Shaping a minibinder against the copper chaperone PCu(A)C

How can a small helical protein grip a patch of β-strands and loops where greasy side chains, polar groups and bare backbone lie side by side? That was the problem posed by PCu(A)C, a copper chaperone from Crenobacter sp. SG2303. Covering nonpolar surface is generally favorable, but a polar group that loses its water needs a new partner. All structures and outcomes here were computed, with each effect inferred by comparing predicted complexes rather than measured.

Target sequence: MLNRLLATACLCLALPALAQDFHAGNIAISHPWSRSTAPTVNVGGAYLAISNHGKQPDTLLSASSPRAGMVELHQNLNQNGVLKMRELKDGLVIAPGQTVALQPGGAHLMLMELAKPLKSGEHFPLTLTFKRAGKVTVEVSVDDGAAAGDAHQH

Starting binder, 66 residues: DERRKKLKIYLNFLVMEPTEENVKKVRKALTEEEARELLQMMLEKFIETGEPMYLMFFVVMYKLLQ

Predicted structure:
């Protein structure tokens, strides 16, 4: 009984160490996360923040993951109370000094043709292709966007 | 066609964020004709997959179109 309690306590201390930033050139990627999906659903979302610390604009052109047959960049725009949704076929521009958030209700990465459902606690690779910075592969954390966001700073 | 592609984007958004409030937001963003086509797509997905979220989408949208 006591040994099982000690082992459980040790495992609970691992969560705060999982927060990571990812870098390619002047681009930083923060807090990549996704929600778990229902068992028969083959579509999911990925969310993250992109910061451009350079003096030149950059563009997120595309993304890919071995977990999905296709990844698309989509945007939700709220124009005078009307929600418009569209694919960003020409990519997403990040101006010098700008941070752009991909988040629920805004821009996001749509993971289509998932090979298997996304389950809580999983991590999966996502490769982002930038016009200037090139490719960066991040590790997406499934199901703890609030905890991943809470893991930091201030 | 472009209309069906548009409606697939809205349906995939609902799958990612499956709430009754979001079905209501989607209804507001569509014409009645587009919403009725999406309603049909929701039923088709429920029949194809058996996933309860598609049935919830269908019921909420059906009520909004009455």

At each step, a script made one or two replacements in the incumbent, the best design so far, and the result was compared with that incumbent.

1. Put simply, p.Phe13Tyr with p.Thr19Ser made the binder stick more tightly in the prediction. In the binder's first helix, Phe13 had rested only on target Met85. Tyrosine also reached target Asn76, Leu83 and His108, and hydrogen-bonded to the Gly105 backbone. Loop position 19 had no steady contact either way, so tyrosine was the likelier contributor, though it was not tested alone. Both replacements entered the incumbent.

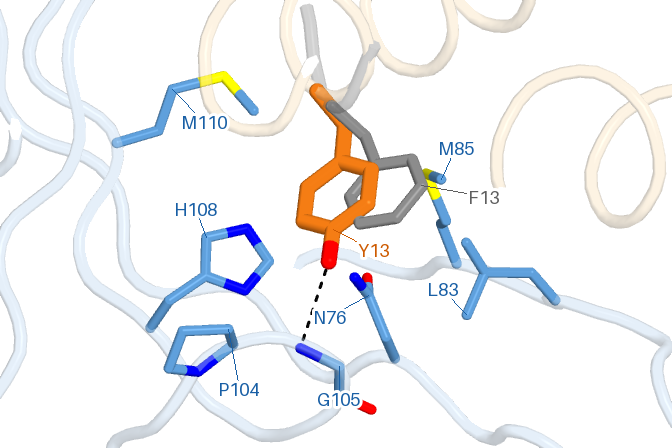
The p.Phe13Tyr replacement near target Asn76, Met85 and Gly105, with the old side chain gray, the new one orange and target residues blue. Only one of the repeated predictions is pictured each time, with dashes for its possible hydrogen bonds; the text follows the consensus of the predictions, so the two can differ.

2. The pair p.Tyr13Gln and p.Met53Tyr appeared strongly detrimental to predicted binding. Glutamine hydrogen-bonded to target Asn76 and His108 but gave up Leu83 and Gly105, while position 53, in the fourth helix, still touched target Val41. Binder Glu17 also lost its bonds to target Arg35 and Tyr47. The new hydrogen bonds may have been poor compensation for the ring's packing. Neither replacement was kept.

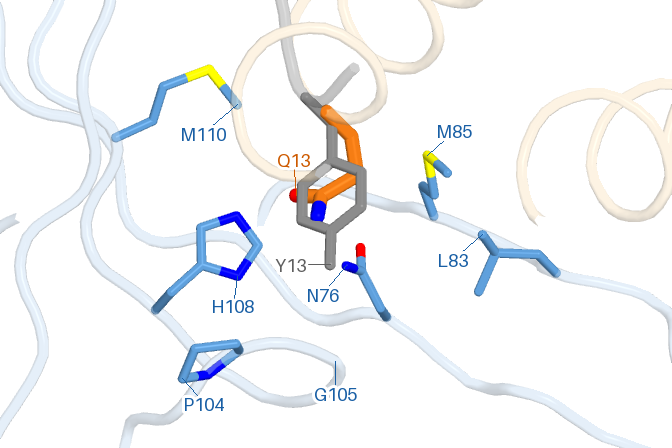
The p.Tyr13Gln replacement beside target Asn76, Leu83 and His108.

3. With p.Tyr13Ile and p.Glu51Leu in place, the modelled binder plausibly bound about as well as before. Isoleucine lost the hydrogen bond to target Gly105 and the His108 contact, yet still covered Asn76, Leu83 and Met85, suggesting that this packing mattered more. In a binder loop, Leu51 kept target Ala38 but lost Thr40 and Val41. The incumbent stayed.

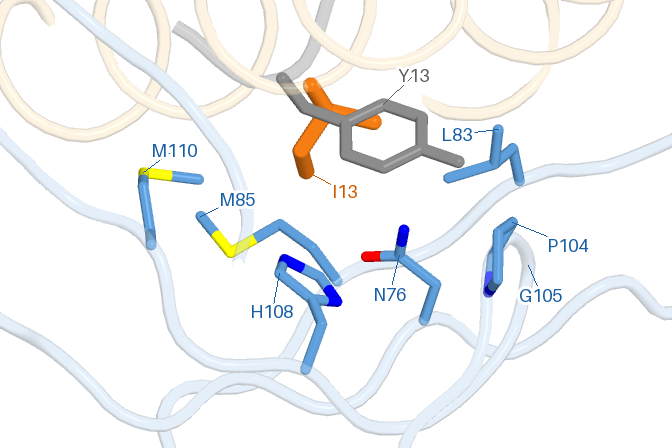
The p.Tyr13Ile replacement beside target Asn76, Leu83 and Met85.

4. Following p.Asn12Ala and p.Glu17Asn, predicted binding was reduced. Ala12, in the first helix, retained target Val43 and Met110 and added Met112. Glu17, in the adjoining loop, had formed a salt bridge with target Arg35, hydrogen-bonded to Tyr47 and lain against Pro104; the shorter, neutral asparagine only hydrogen-bonded to Arg35. Losing the charge pair was a plausible cost, although binder Tyr13 also lost its bond to target Gly105. The pair was dropped.

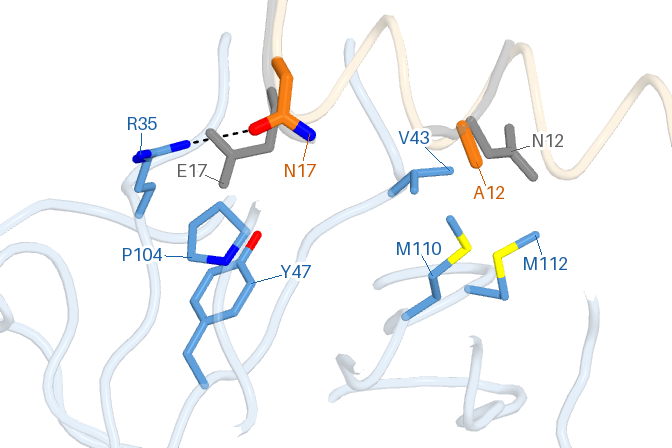
The p.Asn12Ala and p.Glu17Asn replacements with target Arg35, Val43, Tyr47 and Met110.

5. Together, p.Tyr13Phe and p.Lys28Glu made the binder stick less tightly in the model. Without the hydroxyl, the ring again touched only target Met85. In the second helix, Lys28 had leaned on target Val82, whereas glutamate merely grazed Gly81 and Val82. Either loss could have contributed, and the incumbent was retained.

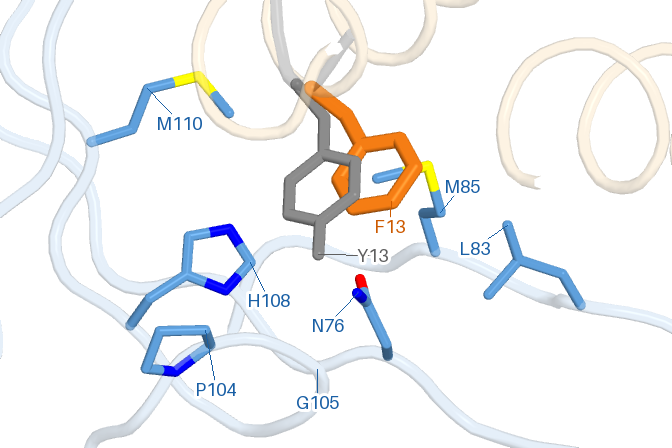
The p.Tyr13Phe replacement near target Met85, Gly105 and His108.

6. On its own, p.Tyr54Phe appeared inconsequential for predicted binding. This fourth-helix tyrosine had only brushed target Val41, and phenylalanine settled against it. The hydroxyl seemed dispensable here, but the closer contact brought no clear gain and was not adopted.

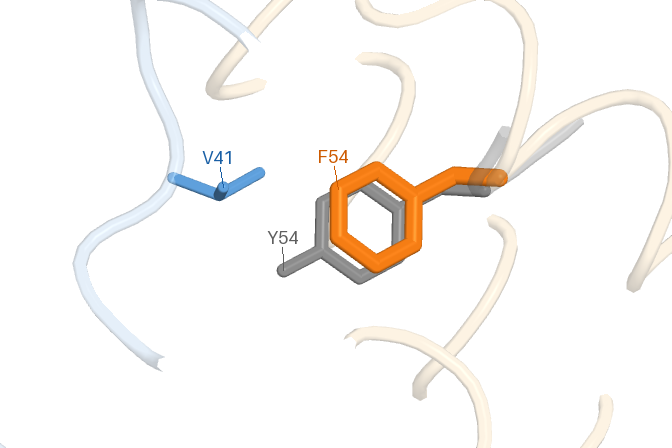
The p.Tyr54Phe replacement beside target Val41.

7. Carrying p.Tyr10Trp and p.Tyr13Ser, the binder was expected to bind far worse. Trp10, in the first helix, spread across target Leu83, Lys84 and Met85 but lacked the tyrosine's hydrogen bond to the Met85 backbone. Little Ser13 touched only Met85. A larger ring at one position apparently could not offset these losses, and both replacements were discarded.

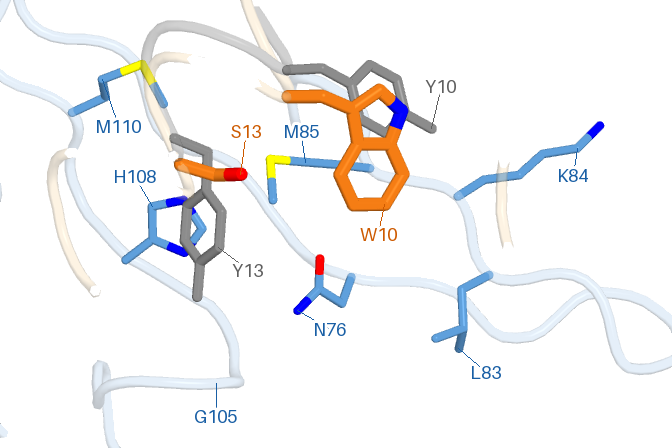
The p.Tyr13Ser and p.Tyr10Trp replacements with target Leu83, Lys84 and Met85.

8. After p.Val15His alone, predicted binding fell sharply. Both side chains lay against target Val41 from the first helix, so the contacts did not explain the drop. Perhaps a polar, rigid imidazole suited this greasy spot poorly. Valine stayed.

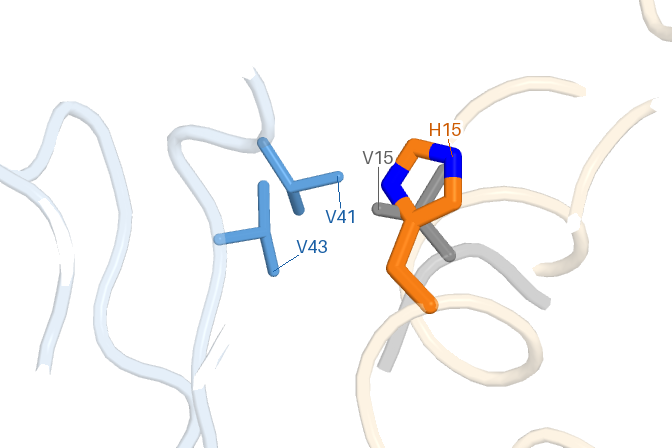
The p.Val15His replacement near target Val41 and Val43.

9. The single replacement p.Met16Ile made the modelled binder stick more tightly. At the end of the first helix, methionine had covered target Gly44, Gly45, His108 and Met110. Isoleucine exchanged His108 for Val43, and binder Val15 now reached target Val43 too. Glycines leave a strand's backbone exposed, and a compact, branched side chain probably sat more snugly on that flat surface. Ile16 joined the incumbent.

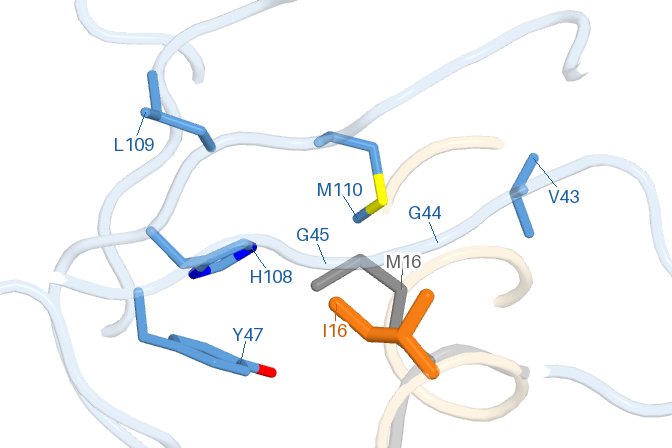
The p.Met16Ile replacement over target Val43, Gly44, Gly45 and Met110.

10. The combination of p.Asn12Phe and p.Glu17Met appeared severely detrimental to computed binding. Phe12 added target Met112, but Met17 kept only Pro104, abandoning Arg35 and Tyr47. Binder Ile16 slipped off target Val43 and Gly45, hinting that the bulky ring disturbed the helix's seating. New salt bridges from binder Lys5 to target Glu72 and Glu87 did not rescue the design, which was set aside.

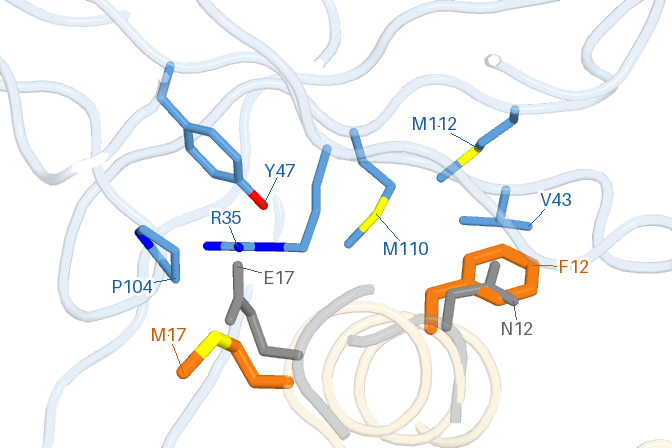
The p.Asn12Phe and p.Glu17Met replacements with target Arg35, Tyr47, Met110 and Met112.

11. With p.Ile9Met and p.Lys25Gly, the binder plausibly bound better, according to the prediction. In the first helix, Ile9 had touched only target His74, while the longer methionine also reached Met85 and Arg86. In the second helix, Gly25 gave up the lysine's packing on target Gly81 and Leu83 but kept the backbone-to-backbone hydrogen bond with Leu83, and binder Asn22 now lay against that leucine. Greater reach and reduced crowding may both have helped. The pair was carried forward.

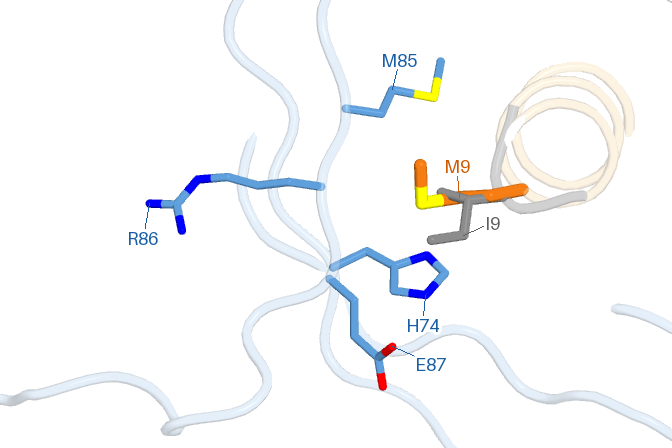
The p.Ile9Met replacement beside target His74, Met85 and Arg86.

12. Following p.Ile16Asn and p.Lys28Asn, predicted binding was greatly reduced. Asn16 hydrogen-bonded to target Tyr47 and the Gly45 backbone but no longer packed against Val43 or Gly45. Asn28 kept target Val82 and bonded to the Gly81 backbone. An amide already bonds well to water, so these new bonds probably repaid little of the lost nonpolar cover. The incumbent stood.

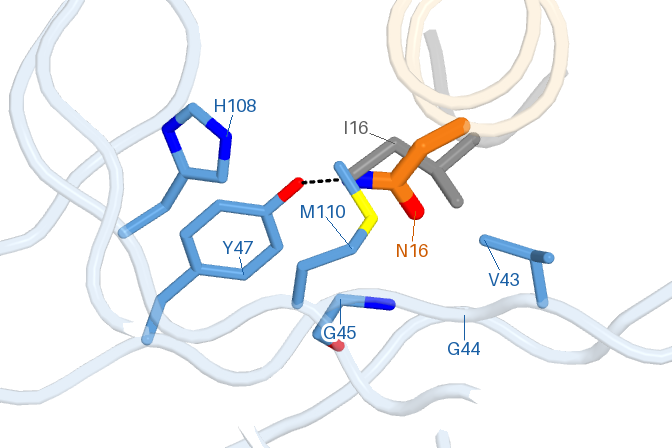
The p.Ile16Asn replacement near target Val43, Gly45 and Tyr47.

13. Put simply, p.Val15Leu left the binder sticking much as before in the model. Leucine touched target Val41 and Val43, just as valine had. Set beside the histidine result, this suggested that the position tolerated some extra size if it stayed aliphatic. Valine was retained.

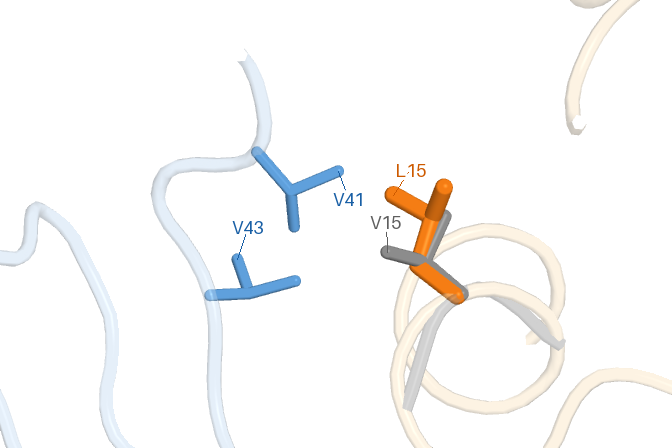
The p.Val15Leu replacement beside target Val41 and Val43.

14. Introducing p.Met9Lys with p.Glu17Asn appeared highly detrimental to predicted binding. Lys9 formed a salt bridge with target Glu87 but left His74, Met85 and Arg86, while Asn17 scarcely reached target Arg35, Tyr47 and Pro104. Binder Tyr13 also lost its bond to target Gly105. The new charge pair seemed a poor trade for the packing and the old salt bridge, and neither replacement was kept.

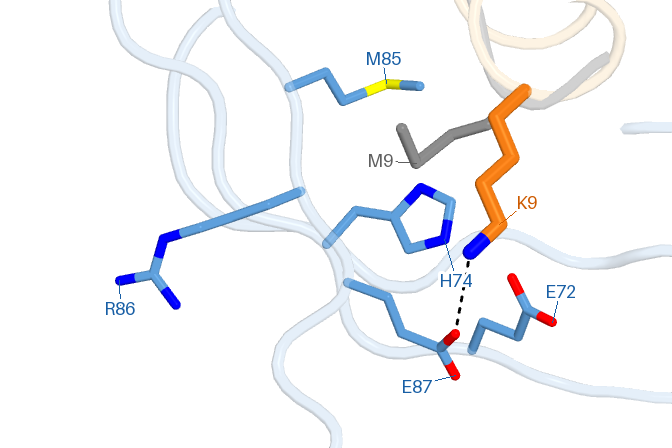
The p.Met9Lys replacement near target His74, Met85 and Glu87.

15. With p.Lys28Gln in place, the binder was expected to bind about the same. Glutamine leaned on target Val82 as lysine had, suggesting that the contact did not need a positive charge. The incumbent was unchanged.

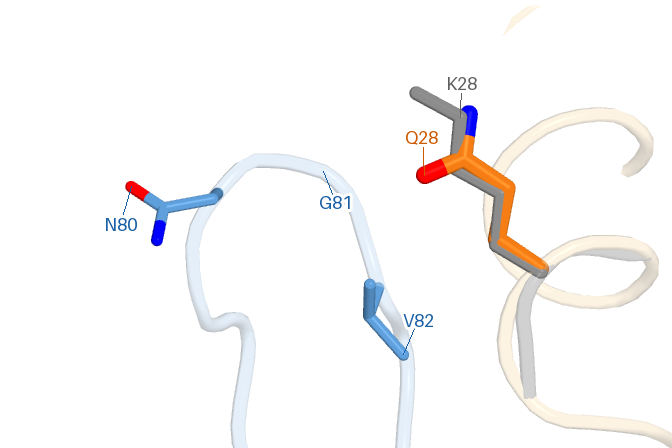
The p.Lys28Gln replacement beside target Gly81 and Val82.

16. After p.Met9Leu and p.Val26Trp, computed binding was weaker. Leucine preserved the contacts with target His74, Met85 and Arg86. In the second helix, Val26 had just skimmed target Leu83 and Met85, whereas tryptophan pressed on Leu83. Binder Tyr13 lost that same leucine, and binder Val15 lost target Val43. Crowding by tryptophan was possible, though leucine's different shape could also have mattered. Both were dropped.

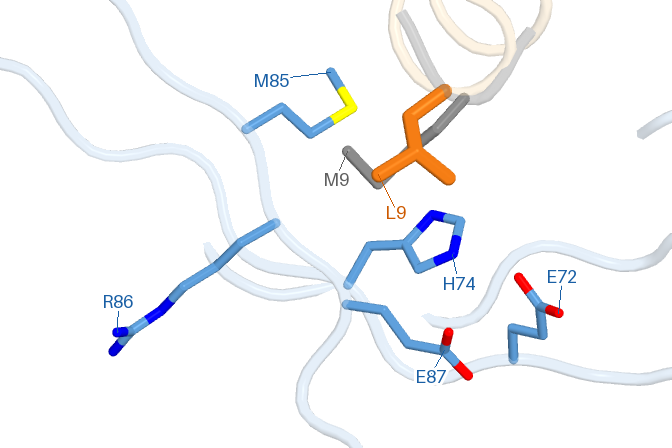
The p.Met9Leu replacement beside target His74, Met85 and Arg86.

17. In the prediction, p.Met9Val with p.Asn22Met made the binder stick far less tightly. The short valine only grazed target His74, while second-helix Met22 touched target Leu83 as asparagine had. Binder Tyr10 and Tyr13 lost their hydrogen bonds to the target backbone, so a gap at position 9 may have unsettled its neighbors. The incumbent stayed.

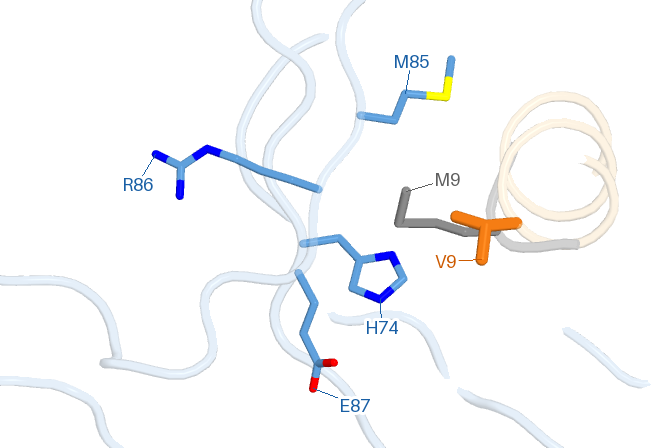
The p.Met9Val replacement near target His74, Met85 and Arg86.

18. The replacement p.Glu51Asn appeared inconsequential for modelled binding. Asparagine kept the hydrogen bond to target Thr40 and lost the contact with Ala38. As in step 3, this loop position seemed not to need its charge. Glutamate remained.

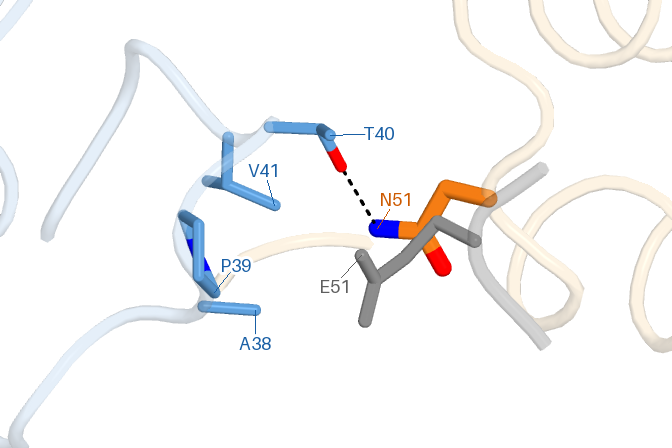
The p.Glu51Asn replacement beside target Ala38 and Thr40.

19. With p.Ile16Met and p.Met53Gln, the binder plausibly bound worse, as modelled. Methionine regained target His108, but binder positions 15 and 16 both lost target Val43, reversing those gains from step 9. Position 53 hardly met the target with either side chain, making the loss of isoleucine the likelier cause. The pair was not kept.

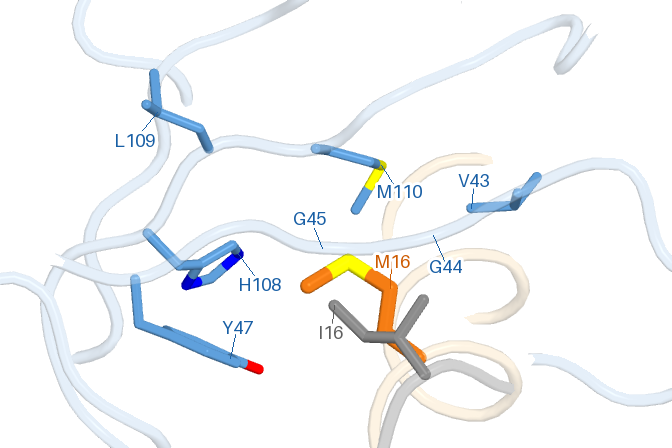
The p.Ile16Met replacement over target Val43, Gly45, His108 and Met110.

The best design overall came from step 11 and carried p.Ile9Met, p.Phe13Tyr, p.Met16Ile, p.Thr19Ser and p.Lys25Gly. Its predicted binding was far better than that of the starting design, and its interface was modelled with confidence.

Final binder sequence: DERRKKLKMYLNYLVIEPSEENVKGVRKALTEEEARELLQMMLEKFIETGEPMYLMFFVVMYKLLQ

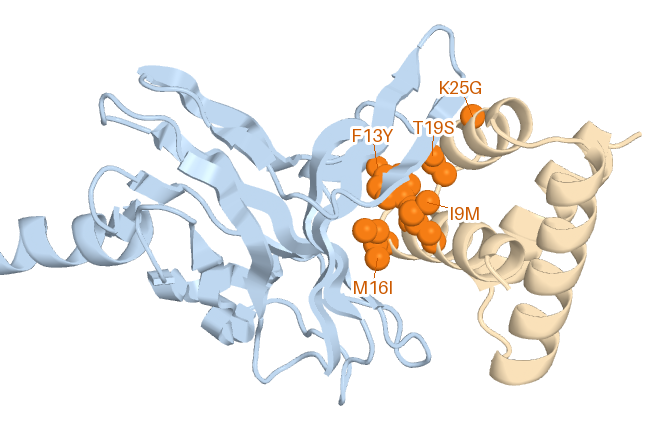
The final complex, with the target pale blue, the binder pale orange and side chains that differ from the start as orange spheres.

The predictions favored an interface carried mainly by the binder's first helix. The clearest preferences, each tested alone, were for isoleucine at position 16, over target Val43, Gly44, Gly45 and Met110, and for valine or leucine at position 15, beside target Val41 and Val43.

Paired replacements gave less certain guidance. Binder position 13 favored a side chain covering target Asn76, Leu83 and Met85, as tyrosine and isoleucine did. Position 9 favored methionine's long, nonpolar reach across target His74, Met85 and Arg86. The better designs also kept binder Tyr10 bonded to the target Met85 backbone, Asn12 against target Val43 and Met110, and Glu17 paired with target Arg35 and Tyr47. Glycine sufficed at binder position 25, where the bond to target Leu83 used the backbone, and positions 28, 51 and 54 accepted conservative changes.

The predictions disfavored histidine at binder position 15 and designs with polar or short side chains in place of the packing at 9, 13 and 16. Designs that gave up Glu17 or added bulky rings at 10, 12, 26 or 53 also fared worse, though those changes were never isolated. Above all, they favored close nonpolar packing on the target's strands over new hydrogen bonds or salt bridges gained at its expense.